A minibinder on the strand surface of a DUF6916 protein

The surface our binder covers is a patch of beta strands and their bordering loops on a DUF6916 domain-containing protein from Pleioneaceae. Hydrophobic side chains lie there among acidic and small polar ones, and the 84-residue binder meets them mainly with its second and third helices.

The target sequence: MEKFNYQTLKSMQGEKLTLKNSDDTQVELTVDEISTTQAHDDKREAFSVLLSGDKETPLAQGTYQINHQSFGEVSLFMSPNSETEYEIIINRELQE

The starting binder: MKEKILEILIELLEIFYEGSDEDEKIYERFKKKLEYVVENAKSPDDFVPVVFEMLFIMGLDPEEFKEEIKEKLEEVEKLWNLEQ

Predicted starting complex, target first:
């Protein structure tokens, strides 16, 4: 979870993530955009990761295992904005 | 009837938005998210995580809104059950 942060995801725009749902089906989504909120500052990471997928394989909202070499493996809730766009929301305090 | 459910959820989004400092782009993105989620929901339980996502992205404390949340989600559940 610590490596799943704003700087890491920002550096990954255009890269693909691997997601696995409760059925162990694996899907790749592309990191499209990292969108910060007003709460995002030196003491708090507050951002959305916007992901894109295949129109032929729409994903339901839920908690997914998400993998990439940059952050390893995390379990996070993801909700759809459309058949092809998904959102993961981070809002947490930073140390220092 | 999904239109009424969407209307109720948008009312909740507006209450959260008014209580936050977030800009219109986040409001509009979540309004579109609600439209999609309502269209594809399989039970009223599907709306609970999205309501908490709205609070989470806007940096709001669920305790401050728990009565509004309970009221609106109960209303949504009643409407959902009438559509059976």
């Amino acid at each position: 979870m610590e490596k799943f942060n704003y700087q890491t995801l920002k550096s990954m725009q255009g890269e693909k993530l691997t997601l696995k749902n409760s059925d162990d089906t694996q899907v790749e989504l592309t990191v499209d955009e990292i969108s910060t909120t007003q709460a995002h500052d030196d003491k708090r990471e507050a951002f959305s990761v916007l992901l894109s997928g295949d129109k032929e394989t729409p994903l339901a909202q839920g908690t997914y295992q998400i993998n990439h070499q940059s952050f390893g493996e995390v379990s996070l809730f993801m909700s759809p904005n459309s058949e092809t766009e998904y959102e993961i929301i981070i809002n947490r305090e930073l140390q220092e | 009837m999904k239109e009424k459910i969407l209307e109720i959820l948008i009312e909740l989004l507006e209450i959260f938005y008014e209580g936050s400092d977030e800009d219109e782009k986040i409001y509009e993105r979540f309004k579109k998210k609600l439209e999609y989620v309502v269209e594809n929901a399989k039970s009223p339980d599907d709306f609970v995580p999205v309501v908490f996502e709205m609070l989470f992205i806007m940096g709001l404390d669920p305790e401050e809104f728990k009565e509004e949340i309970k009221e609106k989600l109960e209303e949504v559940e009643k409407l959902w059950n009438l559509e059976q």

Every structure and binding effect here is computed, and however believable, none has been measured. Each design is built on the reference, the best binder so far, and succeeds it only if there is a predicted gain.

We begin with D23->N, F30->S and V50->E. In the starting binder, D23 grazes target Q38, F30 rests on target I89, and V50 grazes target Q61. The result is a predicted loss. E50 hydrogen-bonds to Q61 and N23 still grazes Q38, but S30 leaves I89. Uncovering that hydrophobic residue may be the cost, though the replacements cannot be separated.

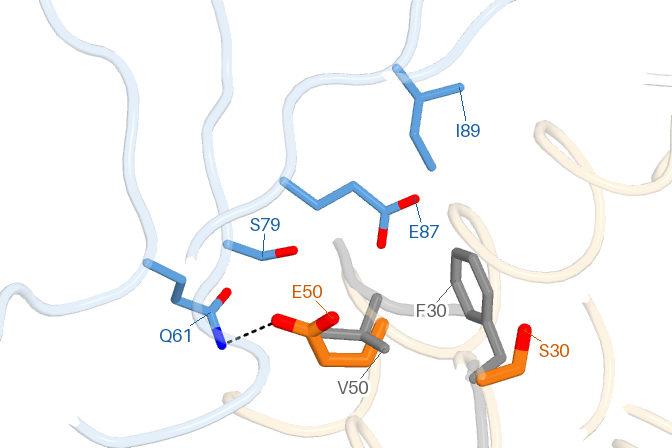
Binder V50->E and F30->S near target Q61, S79, E87 and I89, with old side chains gray, new ones orange and target residues blue. Each close-up shows one of several predicted models, with close polar atoms joined by dashes; the text follows the consensus of the predictions, so the two can differ.

Next comes Y36->F, in helix 2, where the tyrosine lies against the target loop from P80 to E83. Predicted binding is essentially unchanged. Phenylalanine covers the same loop, so the hydroxyl seems dispensable.

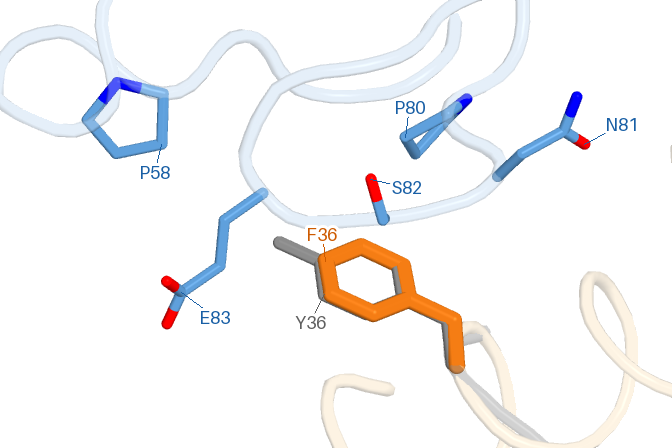
Binder Y36->F beside target P80, N81, S82 and E83.

In helix 3 we try P49->A, V50->A and I57->V. The proline sits on target F77, V50 skims target Q61, and I57 contacts target T37 and I89. This design is predicted to destabilize the complex severely. No reliable bound arrangement emerges, so there are no contacts to read; shrinking these side chains together may remove too much support.

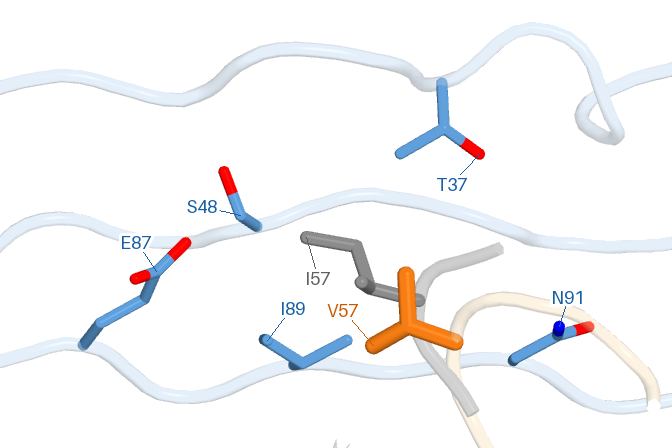
Binder I57->V with target T37, S48, E87, I89 and N91.

Now take P49->D alone, again at the proline on target F77. We get a predicted gain, and D49 enters the reference. The aspartate still lies on F77, while binder K32 now touches target N81 and binder D46 settles against target Q61. Aspartate is no obvious partner for an aromatic ring, so removing the proline may instead let the helix seat better.

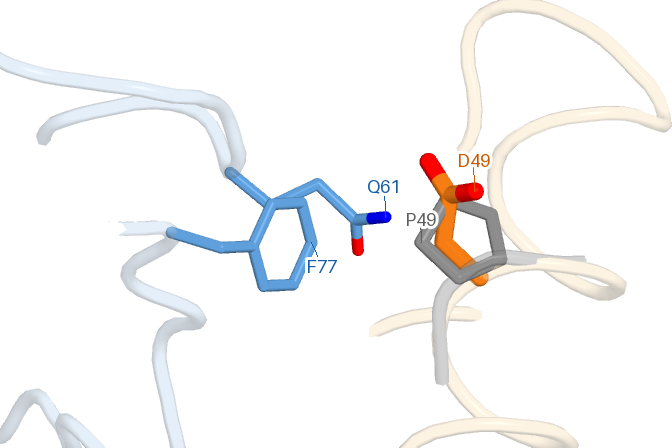
Binder P49->D near target Q61 and F77.

The next design combines I26->A, V50->L and I57->L. Both isoleucines touch target T37, I57 also meets target I89, and V50 is at the edge of target Q61. A large predicted loss follows. A26 and L57 both leave T37, and binder L50 brushes target Q61 and S79. Either the vacated threonine or the extra bulk at 50 could be responsible.

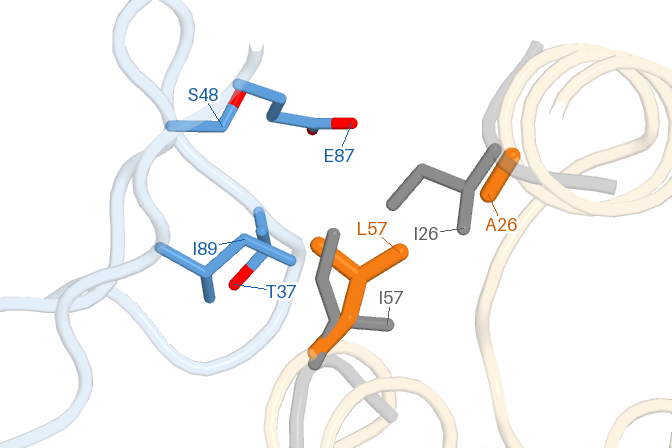
Binder I57->L and I26->A with target T37, S48, E87 and I89.

E22->F alters a binder loop residue that leans on target T37 and Q38 and hydrogen-bonds to the Q38 backbone. The replacement is predicted to destabilize the complex. F22 bonds to Q38 through its own backbone but leans on neither residue, suggesting that this polar edge suits a flexible, polar side chain.

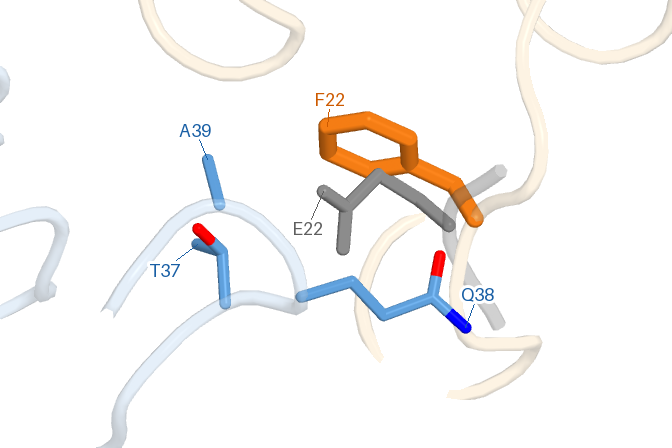
Binder E22->F beside target T37, Q38 and A39.

With I57->S we return to the isoleucine spanning target T37 and I89. The prediction hardly moves. Serine keeps the I89 contact and gives up T37, so a large hydrophobic residue is apparently not essential here.

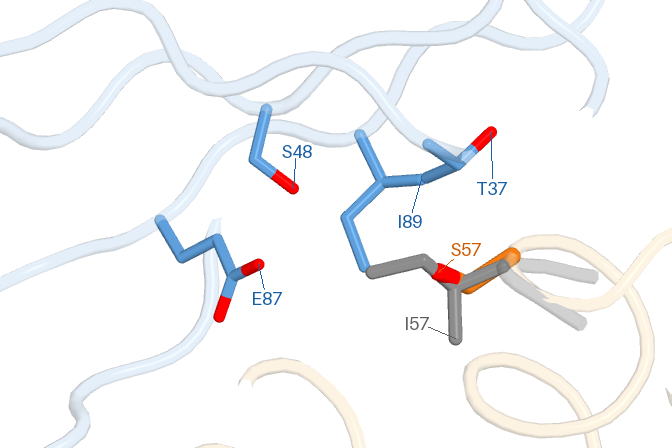
Binder I57->S with target T37, S48, E87 and I89.

Consider I10->E, V37->R and D46->E. I10, in helix 1, has no lasting target contact; V37 just reaches target Q61; D46 rests on Q61 and bonds to it through its own backbone. The predicted loss is large. R37 hydrogen-bonds to target Q61 and S79, but E46 loses the backbone bond and binder D49 leaves target F77. Arginine may crowd the interface, or a charge at 10 may disturb the binder's fold.

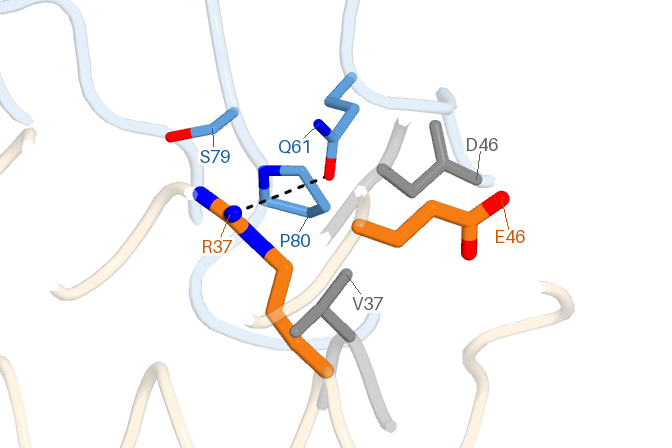
Binder V37->R and D46->E near target Q61, S79 and P80.

I26->L reshapes the helix 2 side chain lying on target T37. Predicted stability stays about level. Leucine only brushes T37, and binder F30 slips off target I89 as binder D21 meets target Q38, so there seems to be some play in this region.

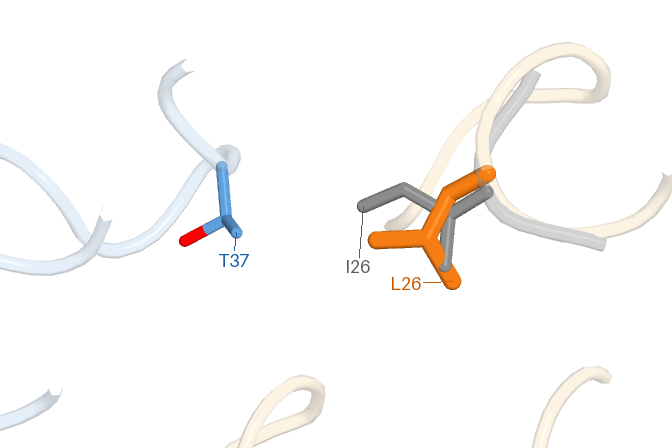
Binder I26->L next to target T37.

Now we make D21->G, F56->K and I57->Y. D21 skims target Q38; F56 lies on target I89 and N91, with a backbone hydrogen bond to N91; I57 touches target T37 and I89. Together they are predicted to stabilize the complex, and all three join D49 in the reference. K56 keeps the phenylalanine's contacts and adds a hydrogen bond to the I89 backbone. Y57 extends its packing to target S48 and bonds through its backbone to T37, while G21 still skims Q38. Long side chains that combine packing surface with a polar tip plausibly suit these strands, but no single replacement can take the credit.

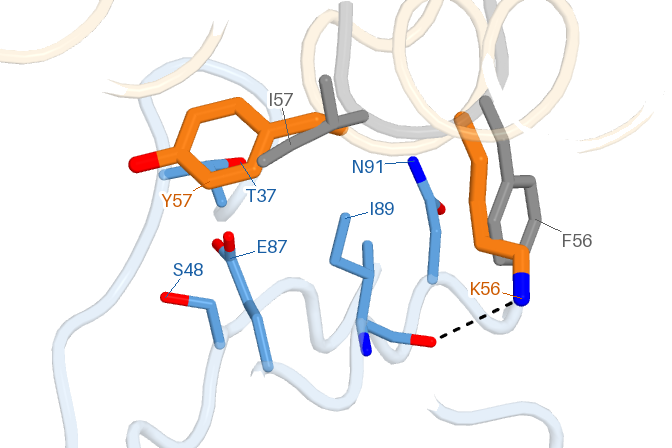
Binder I57->Y and F56->K with target T37, S48, E87, I89 and N91.

V37->M lengthens the helix 2 valine that just reaches target Q61. Here the calculation gives a large predicted loss. Methionine does press on Q61, but binder D46 stops packing there, and the bond from binder Y57 to target T37 disappears. As with arginine, a longer side chain may push the binder out of position.

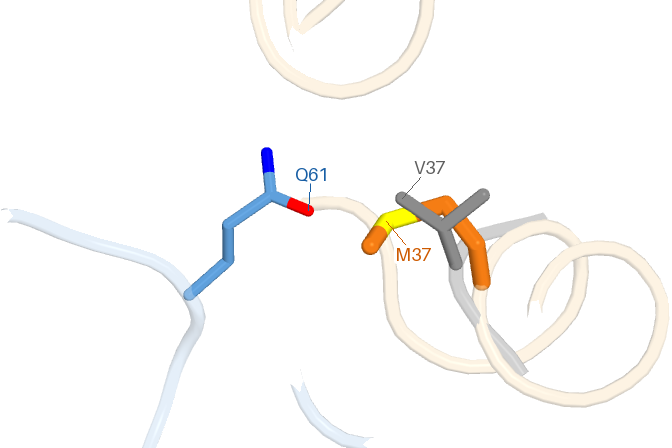
Binder V37->M beside target Q61.

We turn to K42->L, K56->N and M58->I. K42 and M58 graze target A60 and A39 respectively, while K56 engages target I89 and N91. The design is predicted to destabilize the complex strongly. L42 and I58 make no lasting contact, and N56 keeps only its backbone bond to N91. Asparagine is probably too short to cover I89, although the other replacements may contribute.

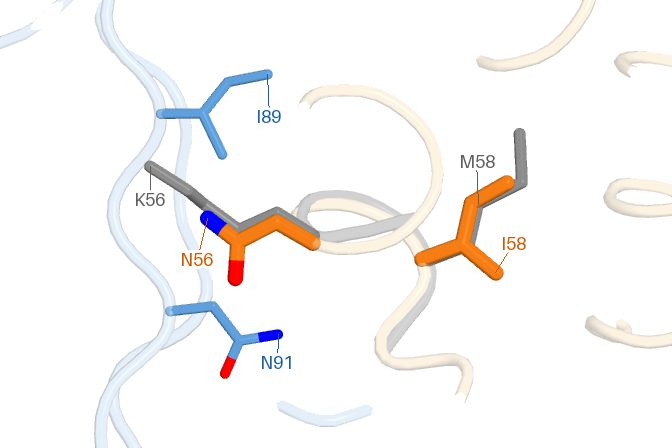
Binder K56->N and M58->I near target I89 and N91.

Y36->S revisits the tyrosine on the target's P80 to E83 loop. This brings a predicted loss. Serine merely brushes P80, and binder K32 loses its salt bridge to target E85. Since phenylalanine is tolerated, the ring's broad surface is probably what counts.

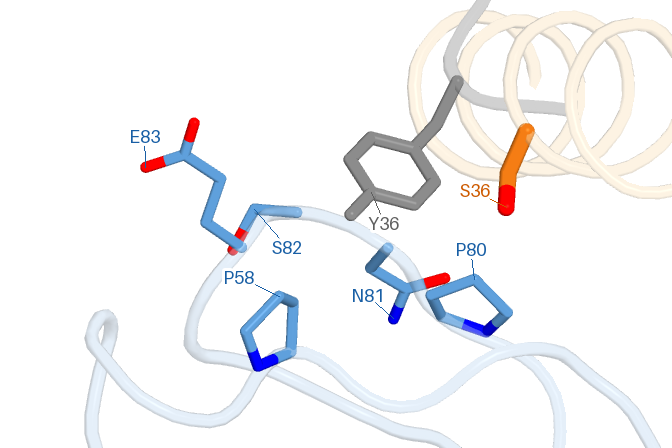
Binder Y36->S beside target P80, N81, S82 and E83.

K42->A trims a loop lysine that hardly reaches target A60. There is no appreciable predicted change. Alanine makes no lasting contact, so the lysine probably adds little.

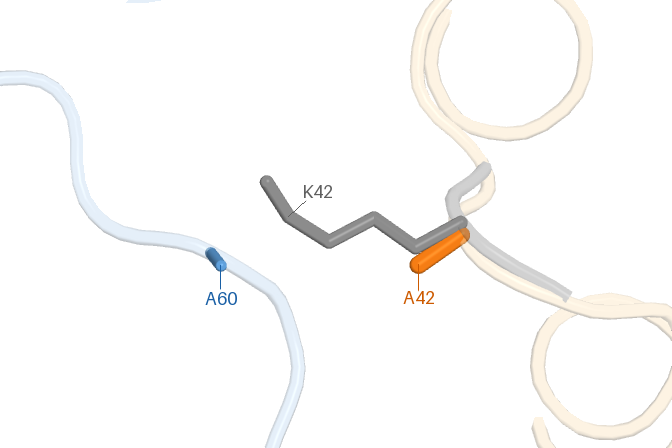
Binder K42->A near target A60.

I15->E and G19->A in helix 1 come with K70->E in helix 4, all at positions without lasting target contact. The outcome is a predicted loss. The new residues also stay clear of the target, yet binder K56 and Y57 lose contacts with target N91 and T37. Direct contacts do not explain this; an effect on the binder's fold is possible.

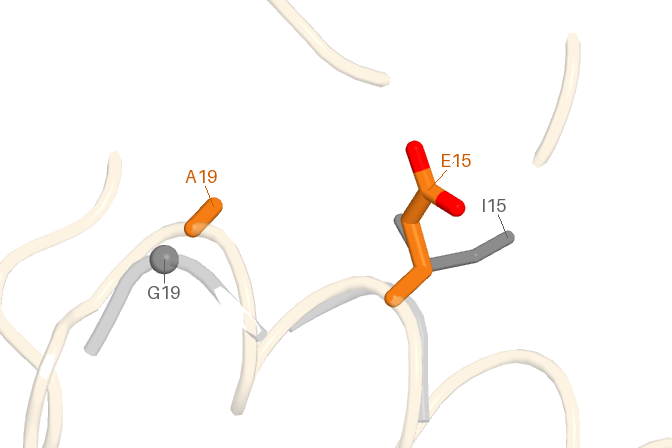
Binder I15->E and G19->A, with no target residue near enough to draw.

V50->L, this time alone, enlarges the valine bordering target Q61. It is predicted to destabilize the complex greatly. Leucine only brushes target Q61 and S79, while binder D46 stops packing on Q61 and binder Y57 loses its bond to target T37. Glutamate and alanine here also appear in designs with predicted losses, so valine's particular shape may matter.

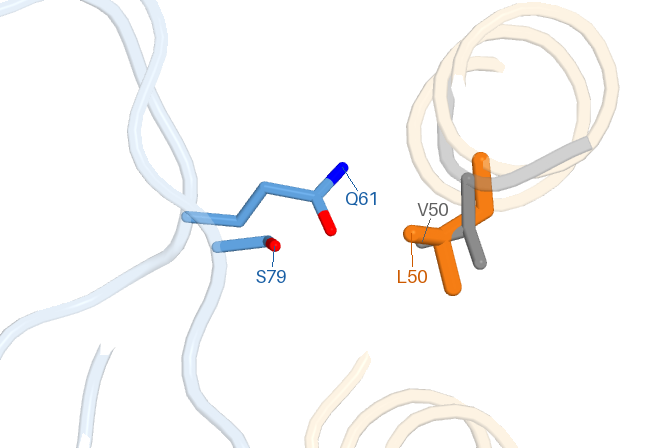
Binder V50->L near target Q61 and S79.

The best design overall carries D21->G, P49->D, F56->K and I57->Y, with a confidently modelled interface and a large predicted gain over the start.

Its sequence: MKEKILEILIELLEIFYEGSGEDEKIYERFKKKLEYVVENAKSPDDFVDVVFEMLKYMGLDPEEFKEEIKEKLEEVEKLWNLEQ

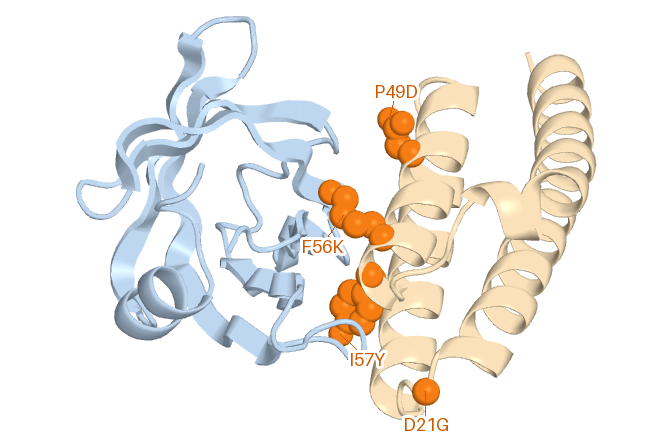
The final complex, with the target pale blue, the binder pale orange and side chains differing from the start as orange spheres.

What does this target want? The predictions favor an aromatic ring at binder position 36 against the target's P80 to E83 loop, and, as a pair, lysine at 56 and tyrosine at 57 around target I89, alongside F30. They favor aspartate over proline at 49, beside target F77, and glutamate over phenylalanine at 22, beside target Q38. Binder R29, K32 and K33 supply positive charge for target E85 and E87, binder E53 lies on target F77 and I89, and binder D46 holds target Q61, though none is tested alone.

The predictions argue against enlarging the binder valines at 37 and 50, against a small side chain at 36 and, less certainly, against shortening 56 or adding charge in place of the helix 1 isoleucines. Around target Q61 especially, a new contact can come at the price of the modelled fit elsewhere.